# Minibinder changes against chloramphenicol phosphotransferase

The target is chloramphenicol phosphotransferase from Alphaproteobacteria.

Target sequence: MNGQVIILNGVSSAGKTTLAKAIQKYATDIWLHIAMDTFVAMLPDGSEFDRDWFPITQVNHQGEELPRIGNGPSGEGLLTQMRQLVEQMSEAGFNVIVDEVAEKPVIDDYRNRLGPSCLVAKVDAPLPELERRERERGDRLPGLAREQSSRLHKGIEYDLELDTHTQTPDALARRVLAGIS

Starting minibinder: NSDDDDNYRFSHVNIDEKGDVTTVYQISKNLVKITHYFKGDDGKSKIEQKTIPLKDFTDKELEDIKKLPPLKAF

The predicted pose of the binder on its target:
Amino acid sequence: MNGQVIILNGVSSAGKTTLAKAIQKYATDIWLHIAMDTFVAMLPDGSEFDRDWFPITQVNHQGEELPRIGNGPSGEGLLTQMRQLVEQMSEAGFNVIVDEVAEKPVIDDYRNRLGPSCLVAKVDAPLPELERRERERGDRLPGLAREQSSRLHKGIEYDLELDTHTQTPDALARRVLAGIS
Amino acid sequence: NSDDDDNYRFSHVNIDEKGDVTTVYQISKNLVKITHYFKGDDGKSKIEQKTIPLKDFTDKELEDIKKLPPLKAF
Repeated sequence: MNGQVIILNGVSSAGKTTLAKAIQKYATDIWLHIAMDTFVAMLPDGSEFDRDWFPITQVNHQGEELPRIGNGPSGEGLLTQMRQLVEQMSEAGFNVIVDEVAEKPVIDDYRNRLGPSCLVAKVDAPLPELERRERERGDRLPGLAREQSSRLHKGIEYDLELDTHTQTPDALARRVLAGIS
Repeated sequence: NSDDDDNYRFSHVNIDEKGDVTTVYQISKNLVKITHYFKGDDGKSKIEQKTIPLKDFTDKELEDIKKLPPLKAF
């Protein structure tokens, strides 16, 4: 029997980790949490922004100069392995919550590989709130959430859309878990 | 290990009192990229950056940089 997979997709500072922890707290079964940050932390300190990994580039969006974190060949390879591991863990019977910052092709690939074992949730908040959280964290590129918001969700069909500004993590977690049953 | 054996590379971020952000990223063994994020006179986000040899930093400047929060990608 395949394990279930919850994909939490949203921009930086959207509240995915807090929601993942709330889901783990309220679930009747054990859910494992796979985060992109866990995989990035495998790199030697200070190397994650190298050209081949997750380079920082500058884009102009409607007159705003904003940072973008891209995927170099090695970075793309690492995330591909993370995504294949999610499928393998589901096939092994593990329930998994995945933190993603993924555009439509990646989300479509999850759905194609996992089929009915997969729930894809949009995790979002209003841009001013995202930017407030970004500043308060103190360790992020300013404008990262704004840049990602301009492109991340385009064309994605979600099973649930979750607003982390207007609902508590506990309330959102209960909505997600109801969608699994 | 001595300082010469330390292959530490750094990426750090500083937010000043006005909310302007500076990142300091060691892009190679010998080069550091400094990027300044601010609001221009028109109120729009601006980015200015320059690349400086690591050797041009004093020991004090490197010490101060290492106290800053690490920059996070995700």

All structures and binding changes here are computed predictions, with nothing measured at the bench.

(1) K46R changes a lysine on binder strand 4 that only grazes target G63 and E65. The mutant is expected to bind about as well as the starting design, which remains the parent. The arginine hydrogen-bonds to the backbone of target G63 and rests against E65, but such polar contacts may do little more than replace those with water.

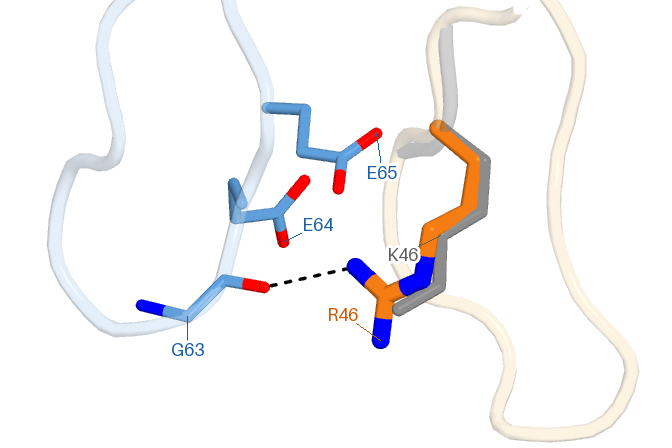
K46R beside target G63, E64 and E65, with the old side chain in gray, the new one in orange and target residues in blue. Only one of the repeated predictions is pictured each time, with dashes for its possible hydrogen bonds; some don't hold up in repeat predictions, and the text doesn't count them.

(2) F10Y/I15L alters a binder loop residue that brushes target G46 and a strand 1 residue that lies against target G138. This mutant is expected to be a stronger binder and becomes the parent. Binder Y10 still only brushes target G46, and binder L15 has no stable partner. Binder Y25 gains contact with target I56 but loses hydrogen bonds to the backbones of F49 and D50. These contacts do not explain the gain, and neither change can be credited alone.

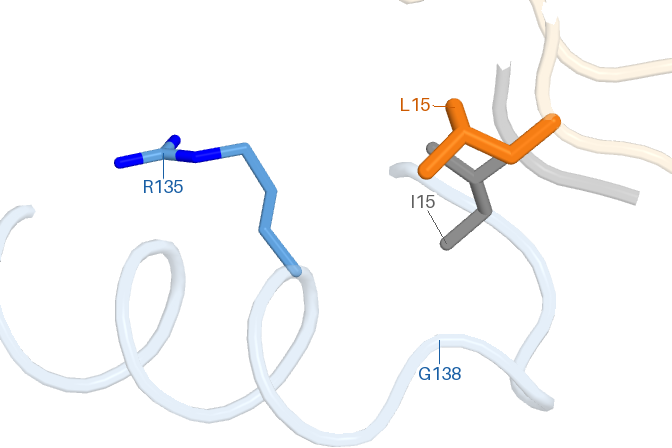
I15L with target R135 and G138.

(3) L71F replaces a binder loop leucine nestled against target F49, R140 and L141. A much weaker binder is expected, so the leucine stays. The mutant cannot be placed reliably on the target. A rigid aromatic ring probably fits poorly in a space that suits a smaller, branched side chain.

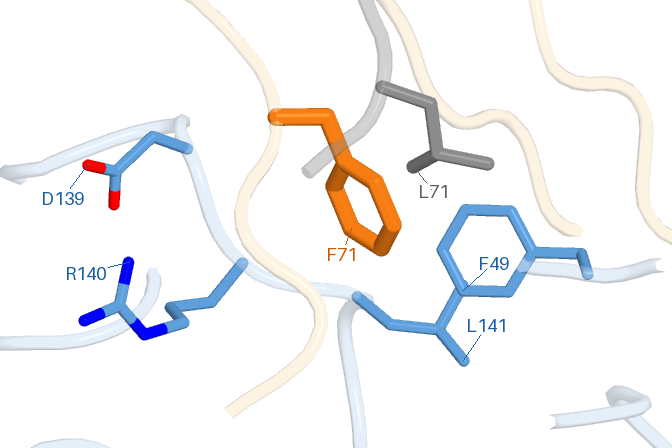
L71F with target F49, D139, R140 and L141.

(4) P70K changes the neighboring binder proline, which has only slight contact with target D139. The result is expected to be a stronger binder and is the new parent. The lysine forms a salt bridge with target D45, while binder D3 and D6 pair with target R51. Matching an acidic residue with a positive charge is the likely benefit, though removing proline may also let the loop settle differently.

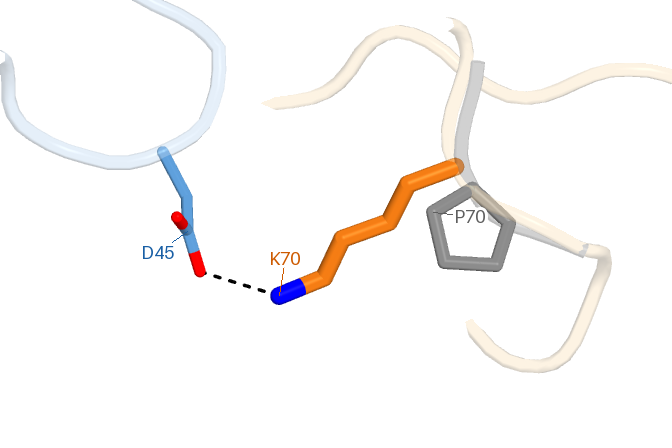
P70K with target D45.

(5) I47Y/L71W puts aromatic rings at two binder positions. I47, on strand 4, sits against target Q58, E65, L66 and P67, with a backbone hydrogen bond to E65; L71 meets target F49, R140 and L141. The mutant is expected to be a far weaker binder and is dropped. No dependable bound arrangement emerges. As with L71F, excess bulk at position 71 is a plausible cause, but the tyrosine may contribute too.

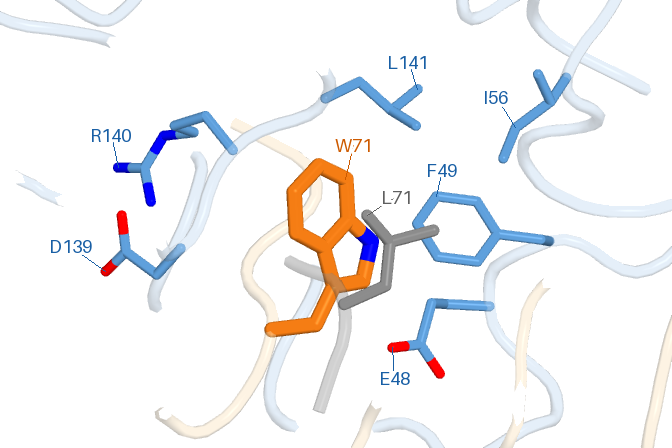
L71W among target F49, I56, R140 and L141.

(6) S11Y enlarges a serine on binder strand 1 that touches target F49. The prediction is a weaker binder, and the parent keeps its serine. The tyrosine reaches target G46 as well as F49, but binder D3, D6 and N7 lose interactions with target D50 and R51. Accommodating the ring may disturb the binder's N-terminal segment.

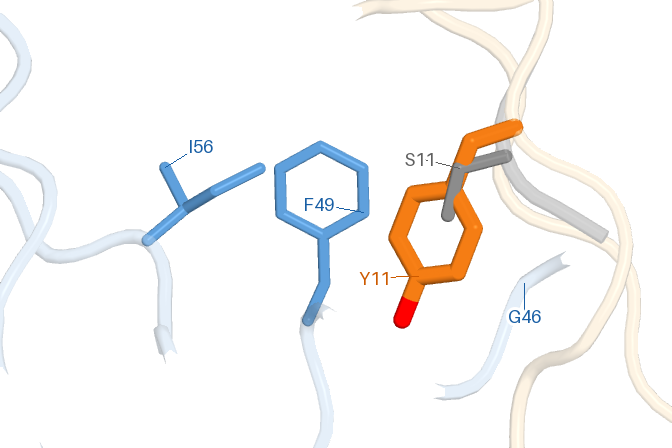
S11Y with target G46, F49 and I56.

(7) N7G removes a side chain on binder helix 1 that leans on target D50. Expected binding is essentially unchanged, and the parent stands. The glycine hydrogen-bonds to target D50 through its backbone, while binder D6 loses a backbone bond to target R51. The asparagine side chain thus seems dispensable.

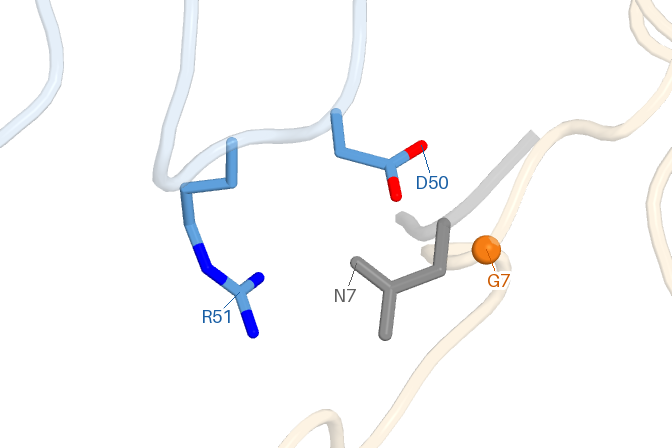
N7G with target D50 and R51.

(8) S11G/K44R changes the binder serine against target F49 and a strand 4 lysine against target G63 and E64. This pair is expected to give a weaker binder and is not kept. The arginine retains the lysine's partners, whereas the glycine hardly reaches target F49, and binder D6 and Y8 lose backbone bonds to target R51 and D50. Glycine may loosen the strand, although the two changes are not separated.

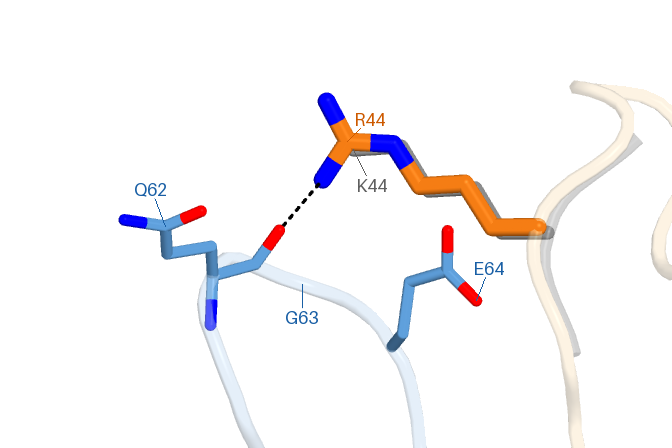
K44R with target Q62, G63 and E64.

(9) Q26E/F74W changes a binder strand 2 glutamine that skims target F49 and I56, along with the terminal phenylalanine. The latter sits against target M36, V40 and F54 and hydrogen-bonds through its backbone to R140. A weaker binder is expected, leaving the parent in place. The tryptophan keeps those contacts and adds target I69 and V101, and the glutamate stays peripheral, but several of the binder's N-terminal contacts disappear. The larger ring may strain the fit, or the added negative charge may suit this acidic surface poorly.

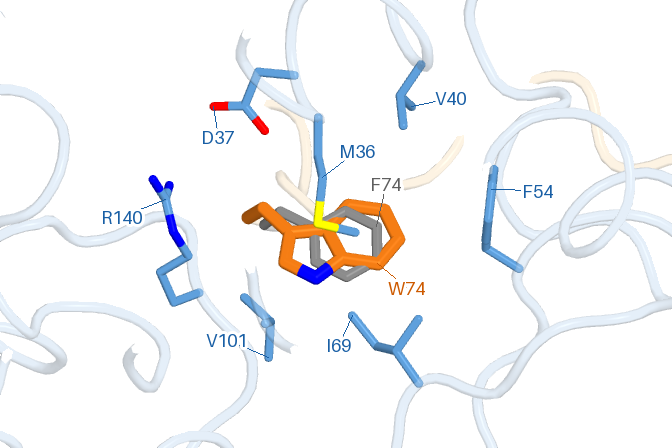
F74W among target M36, V40, F54, I69, V101 and R140.

(10) S45Q lengthens a binder strand 4 serine that hydrogen-bonds to target E64 and pairs backbone to backbone with E65. The mutant is expected to be neither a stronger nor a weaker binder and is set aside. The glutamine preserves the backbone bonds and reaches target P142, while contacts elsewhere, including binder D3 with target R51, are lost. Gains and losses appear to cancel.

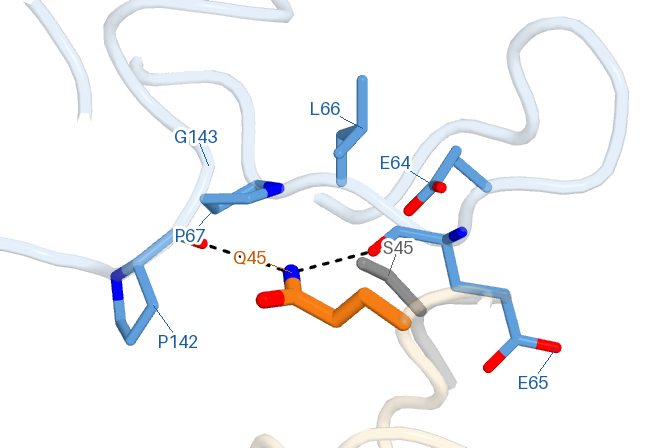
S45Q with target E64, E65 and P142.

(11) K72R replaces a binder loop lysine that lies along target D139 and R140 and shares a backbone hydrogen bond with D139. Predicted binding stays about level, so the parent is unchanged. The arginine keeps these contacts and adds a salt bridge to target D139, but binder D3 and D6 lose theirs to target R51, which may offset it.

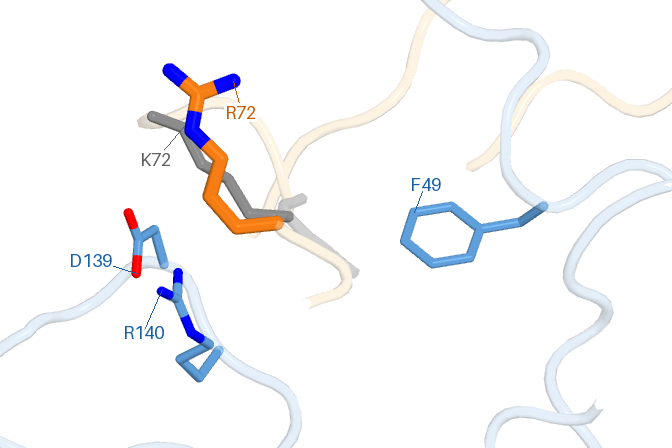
K72R with target F49, D139 and R140.

(12) E17R/S45A changes a binder strand 1 glutamate with no consistent target contact and the serine bonded to target E64 and E65. The mutant is expected to be a stronger binder, and both changes carry forward. The arginine hydrogen-bonds to the backbone of target R135 and touches G138. The alanine rests on target E64 and keeps the backbone pairing with E65. Binder D5 and Y8 take over from D3 and D6 at target R51. The arginine's new reach may help, but neither change is tested alone.

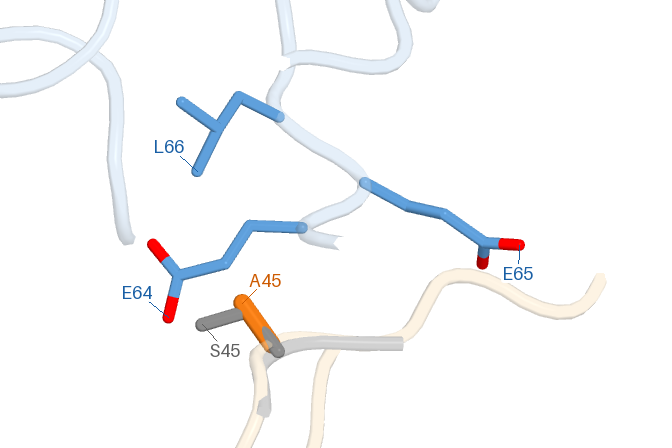
S45A with target E64, E65 and L66.

(13) S11P/A45S changes binder S11, now only lightly touching target D45 and G46, and restores serine in place of the alanine at target E64 and E65. The expectation is a much weaker binder, and the mutant is discarded. The serine recovers its hydrogen bonds to target E64, but the proline has no lasting contact, the binder shifts, and its D5 and Y8 let go of target R51. Since earlier parents tolerate S45, distortion of strand 1 by proline is the likelier cause.

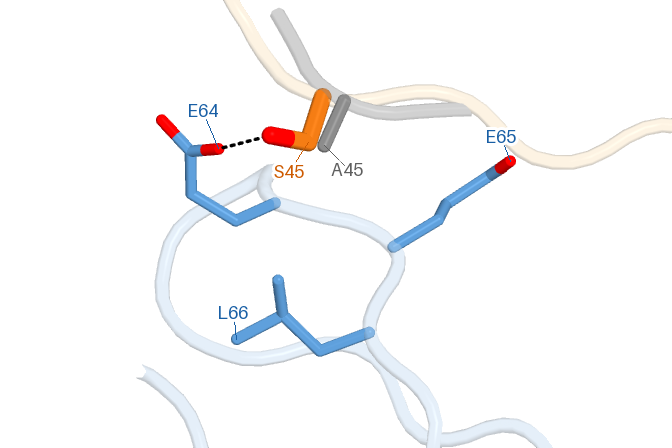
A45S with target E64, E65 and L66.

(14) I47L/F74L puts leucine at the binder position against target Q58, E65, L66 and P67, and at the one against target M36, V40 and F54. This mutant is expected to be a far weaker binder and is not kept. Its placement on the target is uncertain. Both positions remain hydrophobic, which suggests that shape matters at one or both.

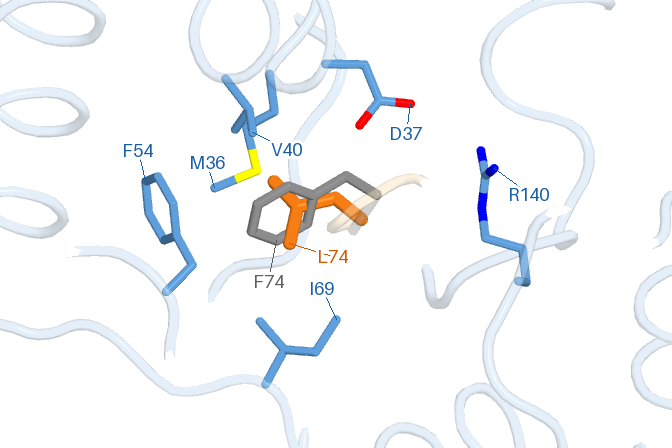
F74L with target M36, V40, F54 and R140.

(15) L15K/K44S changes binder L15, which in this parent touches target D139, and binder K44, which lies on target E64. A much weaker binder is predicted, so the parent holds. The new lysine hydrogen-bonds to the backbone of target R135, the serine scarcely reaches target G63 and E64, and binder D5 and Y8 lose target R51. One new hydrogen bond probably cannot repay these losses, though each change's share is unknown.

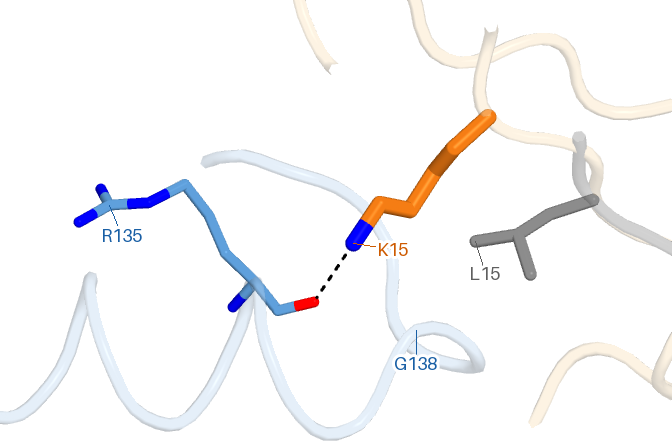
L15K near target R135 and G138, with the old binder laid onto the new pose.

(16) R9N/V24I alters a binder loop arginine against target D50 and a strand 2 valine that just grazes target L141. The mutant is expected to be a far weaker binder and is dropped. There is no trustworthy complex from which to read contacts. Losing a positive charge beside target D50 may be costly, or isoleucine may crowd the binder's own fold.

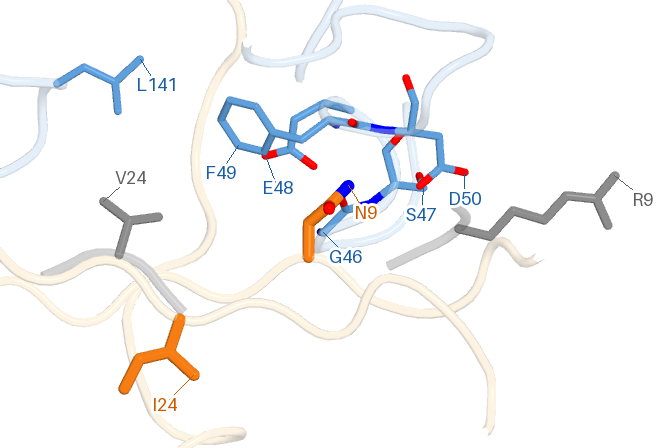
R9N/V24I near target G46, F49, D50 and L141, with the mutant laid onto the parent's pose.

The best design is mutant 12, which carries F10Y/I15L/E17R/S45A/P70K. It is expected to be a far stronger binder than the starting design, and its interface is modelled with confidence.

Final sequence: NSDDDDNYRYSHVNLDRKGDVTTVYQISKNLVKITHYFKGDDGKAKIEQKTIPLKDFTDKELEDIKKLPKLKAF

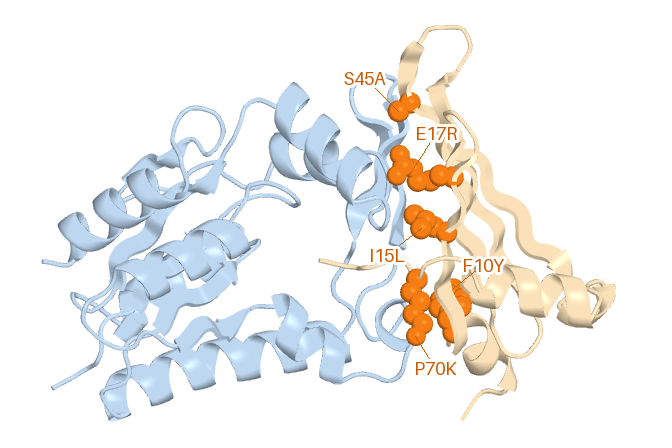
The whole final complex, with the target in pale blue, the binder in pale orange and side chains that differ from the start as orange spheres.

The predictions favor a binder with closely fitted hydrophobic side chains: L71 against target F49, R140 and L141; F74 against target M36, V40 and F54; and I47 against target Q58 and E65 to P67. Binder Y37, never varied, covers target P67, L141 and P142. Backbone hydrogen bonds join binder position 45 to target E65 and position 72 to target D139, and they survive each substitution tried at those positions.

Around this core, the predictions favor well-placed basic residues. Binder K70 opposite target D45 has the clearest support. Binder R17, reaching the backbone of target R135, is supported only together with A45, as Y10 is only with L15. Binder R9 and K44, beside target D50 and E64, seem worth keeping, while swapping lysine for arginine at 46 or 72 brings no predicted gain.

The predictions disfavor aromatic rings at binder position 71 and tyrosine at 11. On the less certain evidence of paired changes, they also disfavor glycine or proline at 11 and reshaping I47 or F74. An added local contact often brings no predicted benefit when the binder's N-terminal hold on target D50 and R51 loosens with it.